The target is a polyketide cyclase from Actinomycetes.

Target sequence: MSSTSNFAAEHTIAAPLTAIYSTLCDIENTPSWNPAFTSAKATSTPGKFSIQALGLLRGTLELYQQADTVRMTITLPGLREESSWHLSSQGARTRVRHEIFQQGPLVALIGQHEASLVPGKRLSRLEQVVTTGSLA

Starting minibinder, 81 residues: FFDFKSIEDVKDFFRELIENVAEYKEKYGDPSRIIKLAIGLAKEILKEDFSDEERRELKEAFKEYQRENGFEEYVKEIEEQ

Computed backbone of the complex, before any changes:
């Protein structure tokens, strides 16, 4: 059984674009603020990371950086996720839109309701780590 | 979404799943949500194009890995609808 989901959220964070951008691109530190990851390690291929997700599944993450956009392709057994972070500077603050597209049988096991909450939860945690330097 | 080359690859993946659940239990204590996710994923894999004999073999392997790792109470769930 294969399913899809596509959910997004937007939030304005009281931090400079560059601080948010560099936090998003620091993939090996992602487990400290994004609970979907339990580990992340750079590989010998630039932009490609070995990850463990949900405490269970091992896979890969490919990072794509453009101007004010960070995109990620995640491949796990039973799931392919394509996500993006779009940053727009607003003076001392930054508007951040996070969009997550998922496909595969794991989507059905997660459920649409839980998946719909993920972009907002990730944004809230990103805000915490960027504005306080740690996750509360 | 799955890229298995043989039923032996599937068995190896099943073993890794259950061992990861055991590792999770050791670190965080309560594996109940994660073991059920692992069982659900195994059921999705079993829907792939396998013979009845292969499917039976894979189910028995998954159950054996659960027993080996202390999840005997969940062993029958792979058979449930």

All structures and outcomes here are computed: a prediction, not a measurement, decides how each mutant fares.

## Mutant 1: V21I and L41F

In the V21I/L41F mutant, the predicted interaction with the target is weakened. In the starting design, which is the first parent sequence, V21 on binder helix 1 grazes target L56, and L41 on helix 2 rests against target L57. Both replacements add bulk and may crowd these leucines, but the mutant has no reliable placement in which to check this. Neither is kept.

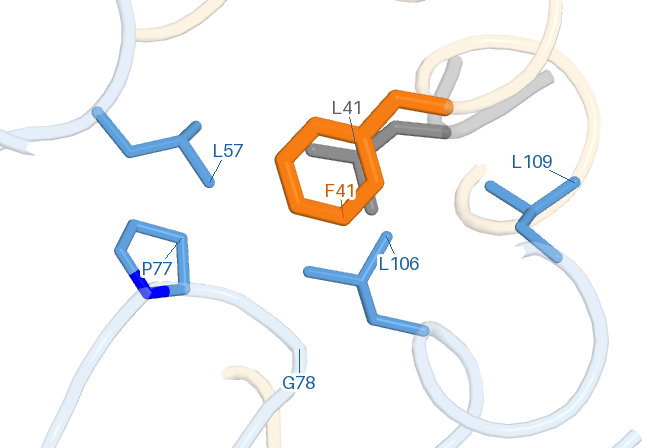
Close-up of L41F, with the old side chain in gray, the new one in orange, and target L57, P77, G78, L106 and L109 in blue. Throughout, dashed lines are the polar contacts of just the one model drawn; the discussion ignores those that don't recur across predictions.

## Mutant 2: F2Y and I34R

F2Y with I34R leaves the modelled hold on the target far looser than that of the parent sequence. Binder F2, in the N-terminal loop, lies against target P77, G78 and P105, while I34 on helix 2 meets target L56. The mutant cannot be placed with confidence. A hydroxyl and a positive charge may both suit these nonpolar contacts poorly, though their effects cannot be separated.

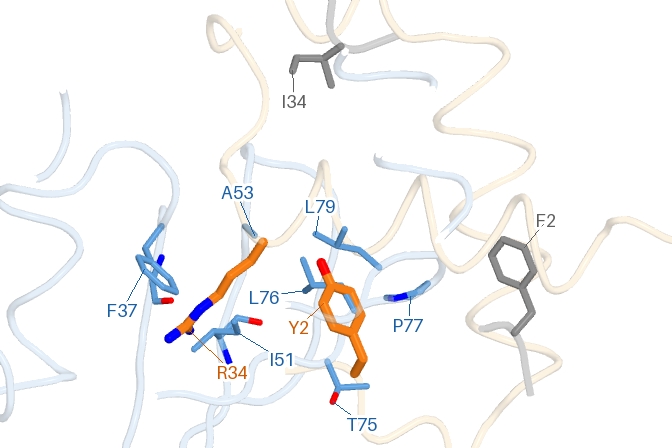
F2Y and I34R laid onto the parent pose, with target residues including I51, A53, L76, P77 and L79.

## Mutant 3: I34Y and E44L

Following I34Y and E44L, the binder is expected to bind less tightly. Both positions lie on binder helix 2, where I34 contacts target L56 and E44 contacts target P105. Tyrosine may be too large for the space beside L56, but no dependable complex emerges, and either replacement could be responsible.

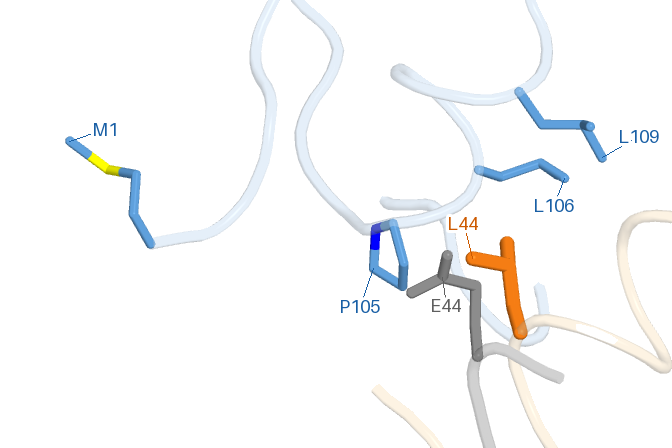
E44L with target M1, P105, L106 and L109.

## Mutant 4: S32E

By the model's reckoning, the S32E mutant binds about as well as the parent sequence. Neither serine nor glutamate at this helix 2 position makes a persistent target contact, which probably explains the tolerance. Binder A38 loses its contact with target L56 at no evident cost. The replacement is not carried forward.

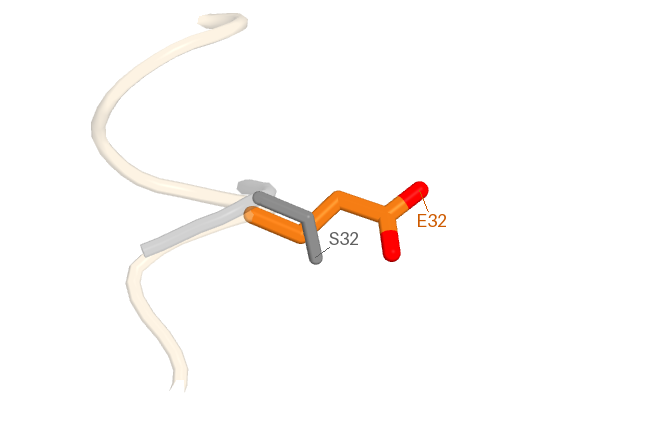
S32E, with no target residue near enough to be drawn.

## Mutant 5: I34M and L41P

With I34M and L41P, the computed interaction is greatly weakened. The original helix 2 residues touch target L56 and L57, respectively, and the mutant's position on the target is uncertain. Proline lacks the backbone NH needed for helical hydrogen bonding, so distortion of helix 2 is plausible, although methionine may also contribute.

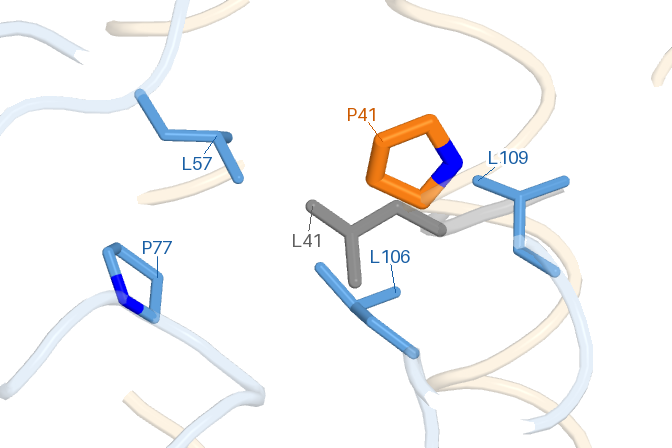
L41P with target L57, P77, L106 and L109.

## Mutant 6: F13W and E16D

Together, F13W and E16D loosen the predicted hold on the target. On binder helix 1, F13 contacts target L57 and P77, whereas W13 retains only P77. The shorter D16 preserves the salt bridge to target R58.

Elsewhere, binder N20 loses its hydrogen bond to the backbone of target L56, and binder L37 and A38 lose contact with that same leucine. Binder L41 gains target L106 and L109, apparently too little to offset the losses around L56. The parent sequence is unchanged.

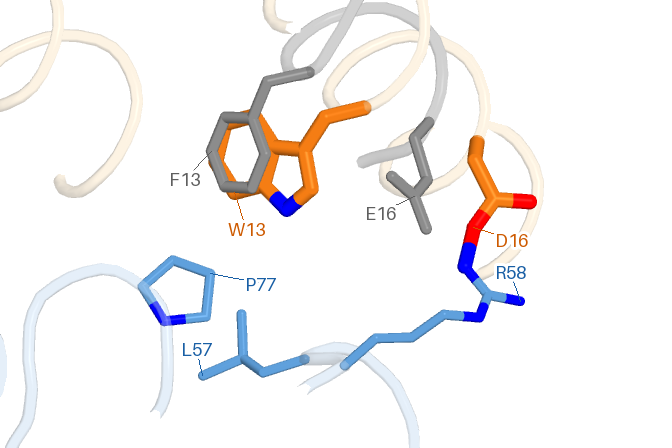
F13W and E16D with target L57, R58 and P77.

## Mutant 7: L41I and E48L

Following L41I and E48L, the binder is predicted to bind more tightly. On helix 2, I41 keeps the contact that leucine makes with target L57 and adds target L106, while binder E44 shifts from target P105 to L106. Isoleucine's different branching may help it span the two nonpolar patches. Binder position 48, in a loop, has no consistent contact before or after, but a contribution from it cannot be excluded. Both replacements enter the parent sequence.

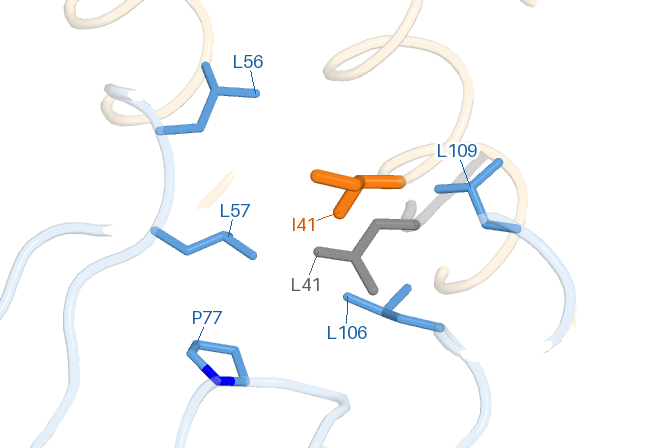
L41I with target L56, L57, P77, L106 and L109.

## Mutant 8: F13M and N20W

The F13M/N20W mutant is modelled as a far weaker binder than the parent sequence. In the parent's helix 1, F13 lies on target P77, and N20 both touches target L56 and hydrogen bonds to its backbone. No trustworthy arrangement is found for the mutant. Exchanging a small amide for a bulky indole could disrupt that bond, and removing the phenyl ring could weaken packing on the proline.

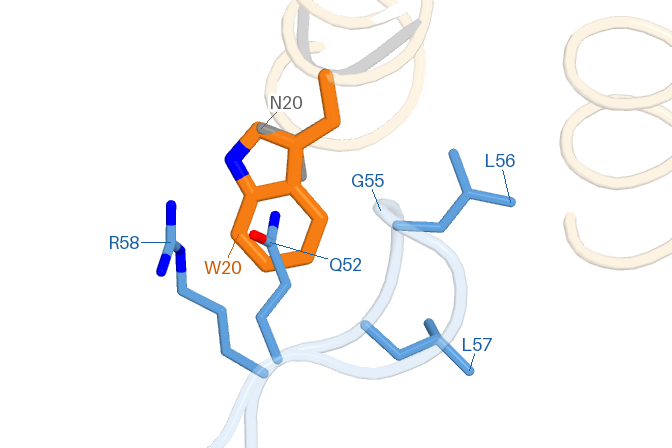
N20W laid onto the parent pose, with target Q52, G55, L56, L57 and R58.

## Mutant 9: F1S and E44I

In the F1S/E44I mutant, the predicted interaction is strengthened. On binder helix 2, E44 touches only target L106, whereas I44 covers P105, L106 and L109, a nonpolar surface suited to an aliphatic side chain.

At the binder's N-terminus, F1 contacts target S2, G78, Q103, G104 and P105 and forms a backbone hydrogen bond with G78. The new serine only brushes target T75 to G78. Binder F2, however, takes over the hydrogen bond and exchanges target P77 and P105 for L79 and R80. The gain could come from either site, and both replacements are carried forward.

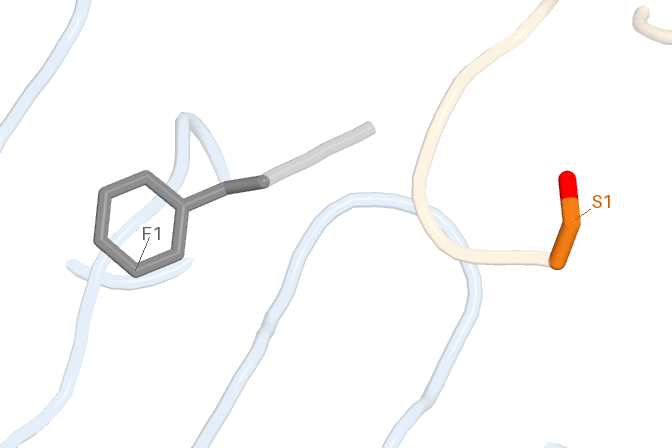
F1S, with the old binder laid onto the new pose and no target residue near enough to be drawn.

## Mutant 10: F4W and E16R

F4W with E16R leaves the computed hold on the target much looser. Binder loop residue F4 sits against target P77 and G78, and E16 on helix 1 now only skims target R58. The indole may not fit where the phenyl ring does, and arginine may repel R58. Both ideas are tentative, as the mutant has no well-defined binding mode.

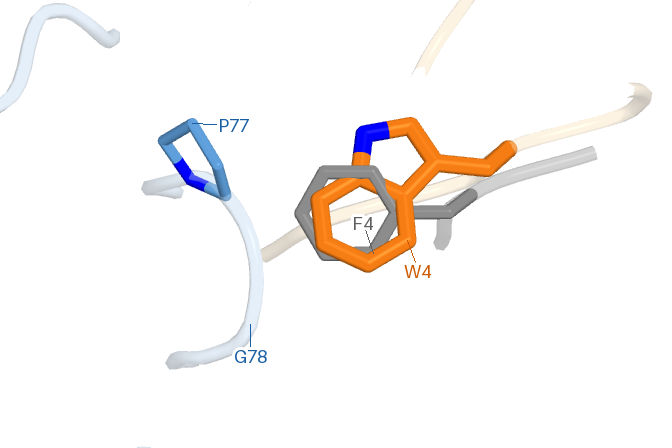
F4W laid onto the parent pose, with target P77 and G78.

## Mutant 11: S1L and I44F

After S1L and I44F, the binder is expected to bind far less tightly. In the parent sequence, S1 makes only glancing contact, while I44 fits against target P105, L106 and L109. A rigid aromatic ring might overfill that site, but the mutant complex is too uncertain to show this, and the terminal leucine may also matter.

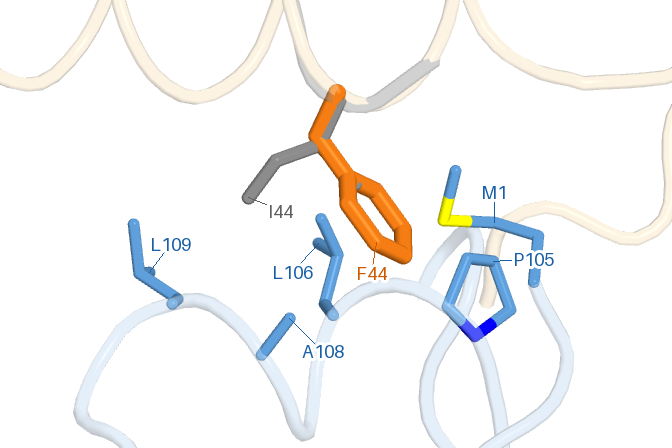
I44F laid onto the parent pose, with target M1, P105, L106, A108 and L109.

## Mutant 12: L17K

By the model's reckoning, L17K makes a much weaker binder than the parent sequence. L17 on binder helix 1 rests against target L56, and the lysine mutant finds no convincing placement. The loss belongs to this replacement alone, plausibly because a charged side chain cannot reproduce the close fit between two leucines.

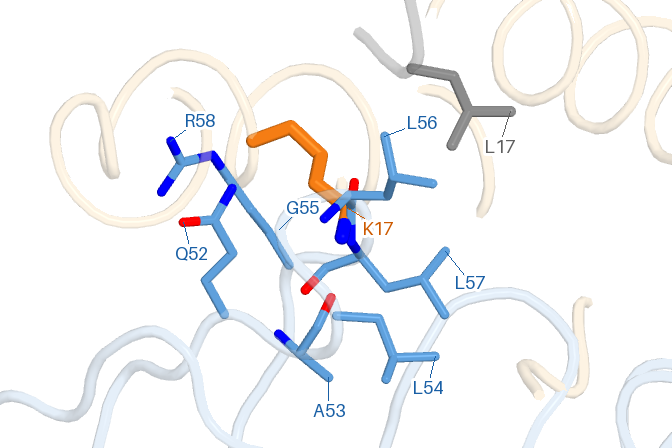
L17K laid onto the parent pose, with target Q52 through R58.

## Mutant 13: L17F

In the L17F mutant, the modelled interaction is greatly weakened. Phenylalanine keeps the binder side chain facing target L56 nonpolar, yet no reliable complex results. Hydrophobicity alone therefore seems insufficient here, and the size and shape of leucine probably matter too.

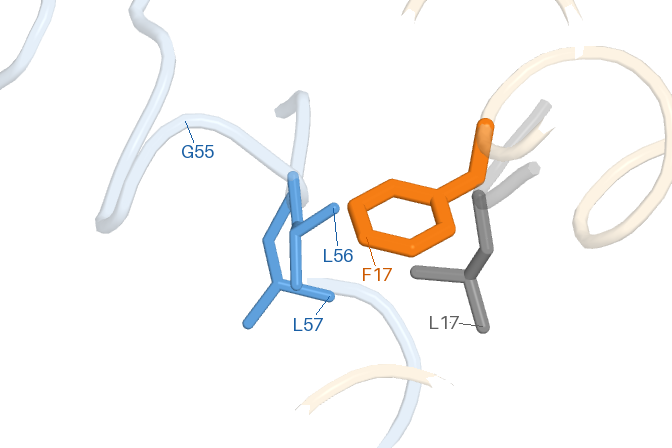
L17F laid onto the parent pose, with target G55, L56 and L57.

## Mutant 14: N20R

N20R leaves the predicted hold far looser than that of the parent sequence. Arginine on binder helix 1 still touches target L56, but lacks asparagine's hydrogen bond to its backbone and lies against the like-charged target R58. Binder F2 also loses its hydrogen bond to target G78 and its contacts with L79 and R80, returning to P77. The lost bonds and charge repulsion are likely causes.

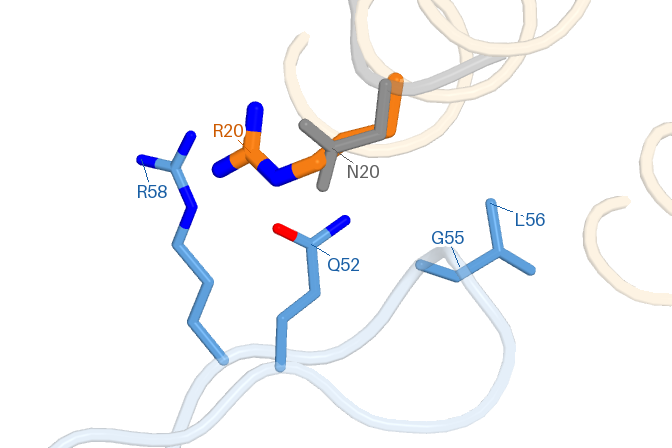
N20R with target Q52, G55, L56 and R58.

## Mutant 15: N20Y and L37Y

Following N20Y and L37Y, the binder is predicted to bind much less tightly. Binder N20 supplies the hydrogen bond to target L56, and L37 on helix 2 nestles among target L54, L56 and L109. Two phenolic rings could crowd L56, but the mutant's contacts cannot be established, and neither replacement can be singled out.

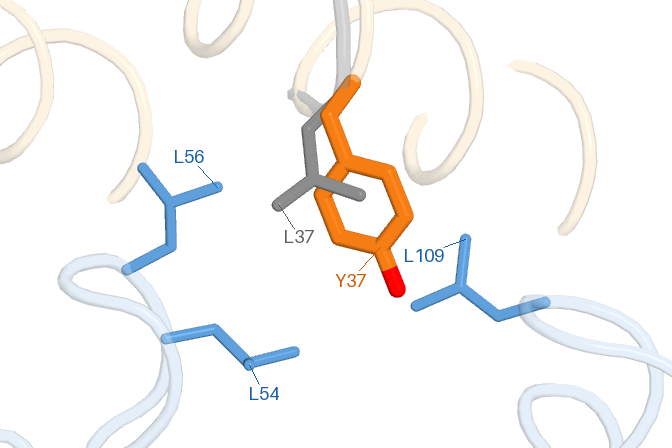
L37Y laid onto the parent pose, with target L54, L56 and L109.

## Mutant 16: L17N

The L17N mutant is computed to be a far weaker binder than the parent sequence. Its placement on the target is unresolved. Asparagine is roughly leucine-shaped but polar, so the result suggests that contact with target L56 needs a nonpolar surface as well as a suitable size.

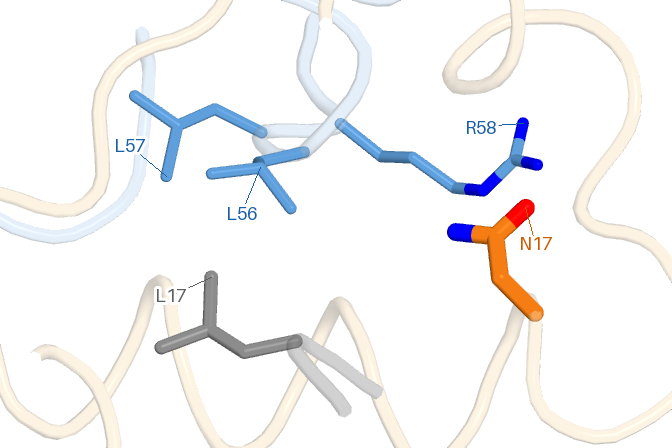
L17N laid onto the parent pose, with target L56, L57 and R58.

## Mutant 17: V10L and L17F

With V10L and L17F, the predicted interaction is sharply weakened. On binder helix 1, V10 has no lasting target contact, while L17 meets target L56. The mutant yields no credible bound structure. L17F alone already causes a large loss, and V10L does not rescue it.

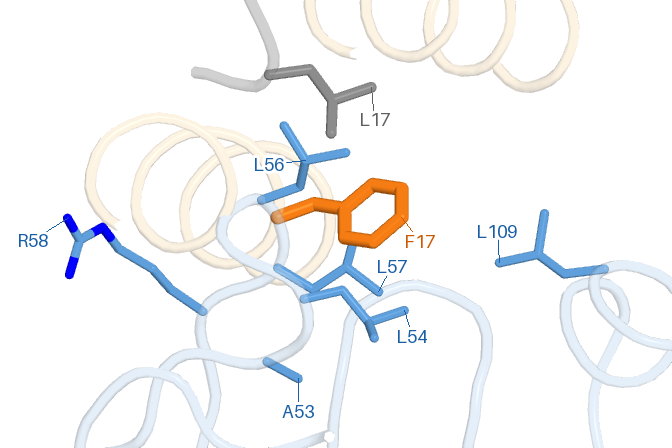
L17F laid onto the parent pose, with target A53, L54, L56, L57, R58 and L109.

## Mutant 18: I34V

I34V tightens the modelled hold on the target relative to the parent sequence. On binder helix 2, I34 touches target G55 and L56, whereas V34 touches only L56. The contacts alone do not explain the gain. Valine keeps the branched, nonpolar character with one carbon fewer, which may ease the fit. The replacement is kept.

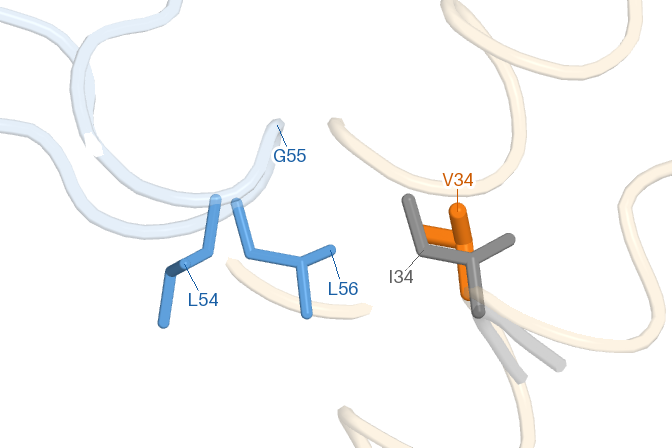
I34V with target L54, G55 and L56.

## Final design and target preferences

Mutant 18 is the best design overall. It carries F1S, I34V, L41I, E44I and E48L, and is predicted to bind far better than the starting design, with a confidently modelled interface.

Final sequence: SFDFKSIEDVKDFFRELIENVAEYKEKYGDPSRVIKLAIGIAKIILKLDFSDEERRELKEAFKEYQRENGFEEYVKEIEEQ

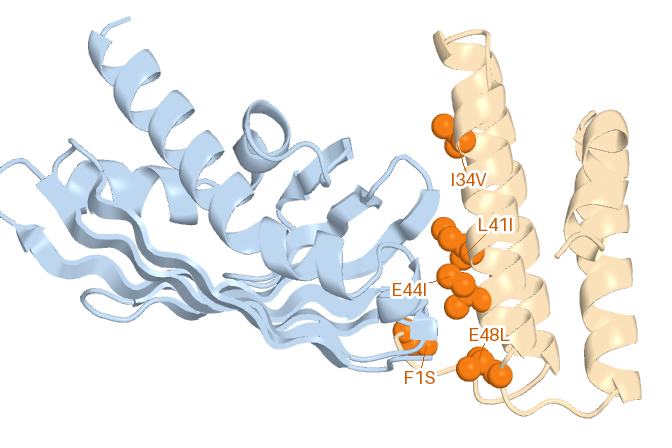
The final complex, with the target in pale blue, the binder in pale orange and the side chains that differ from the start as orange spheres.

The predictions favor a close, mostly aliphatic fit around target L54, L56 and L57, supplied by binder V34, L37, A38 and I41. Valine is preferred to isoleucine at position 34. Leucine is strongly favored over lysine, phenylalanine and asparagine at binder position 17, although it is not among the main contacts of the final model. Binder N20 adds a hydrogen bond to the backbone of target L56, and binder E23 forms the final salt bridge with target R58.

Against the target helix bearing P105, L106, A108 and L109, the favored side chains are branched and nonpolar: binder I41, I44, I45 and L48. The replacements at 41, 44 and 48 each arrive as part of a pair, so their separate contributions are unknown. Binder F2, F4 and F13 lay phenyl rings along target P77 to R80, with the F2 backbone hydrogen bonded to target G78, and binder position 1 can be small.

The predictions disfavor polar or aromatic residues at binder position 17 and positive charge beside target R58. Paired replacements also suggest, less directly, avoiding proline within helix 2, tryptophan at positions 4 and 13, and aromatic bulk at positions 20, 34, 37, 41 and 44.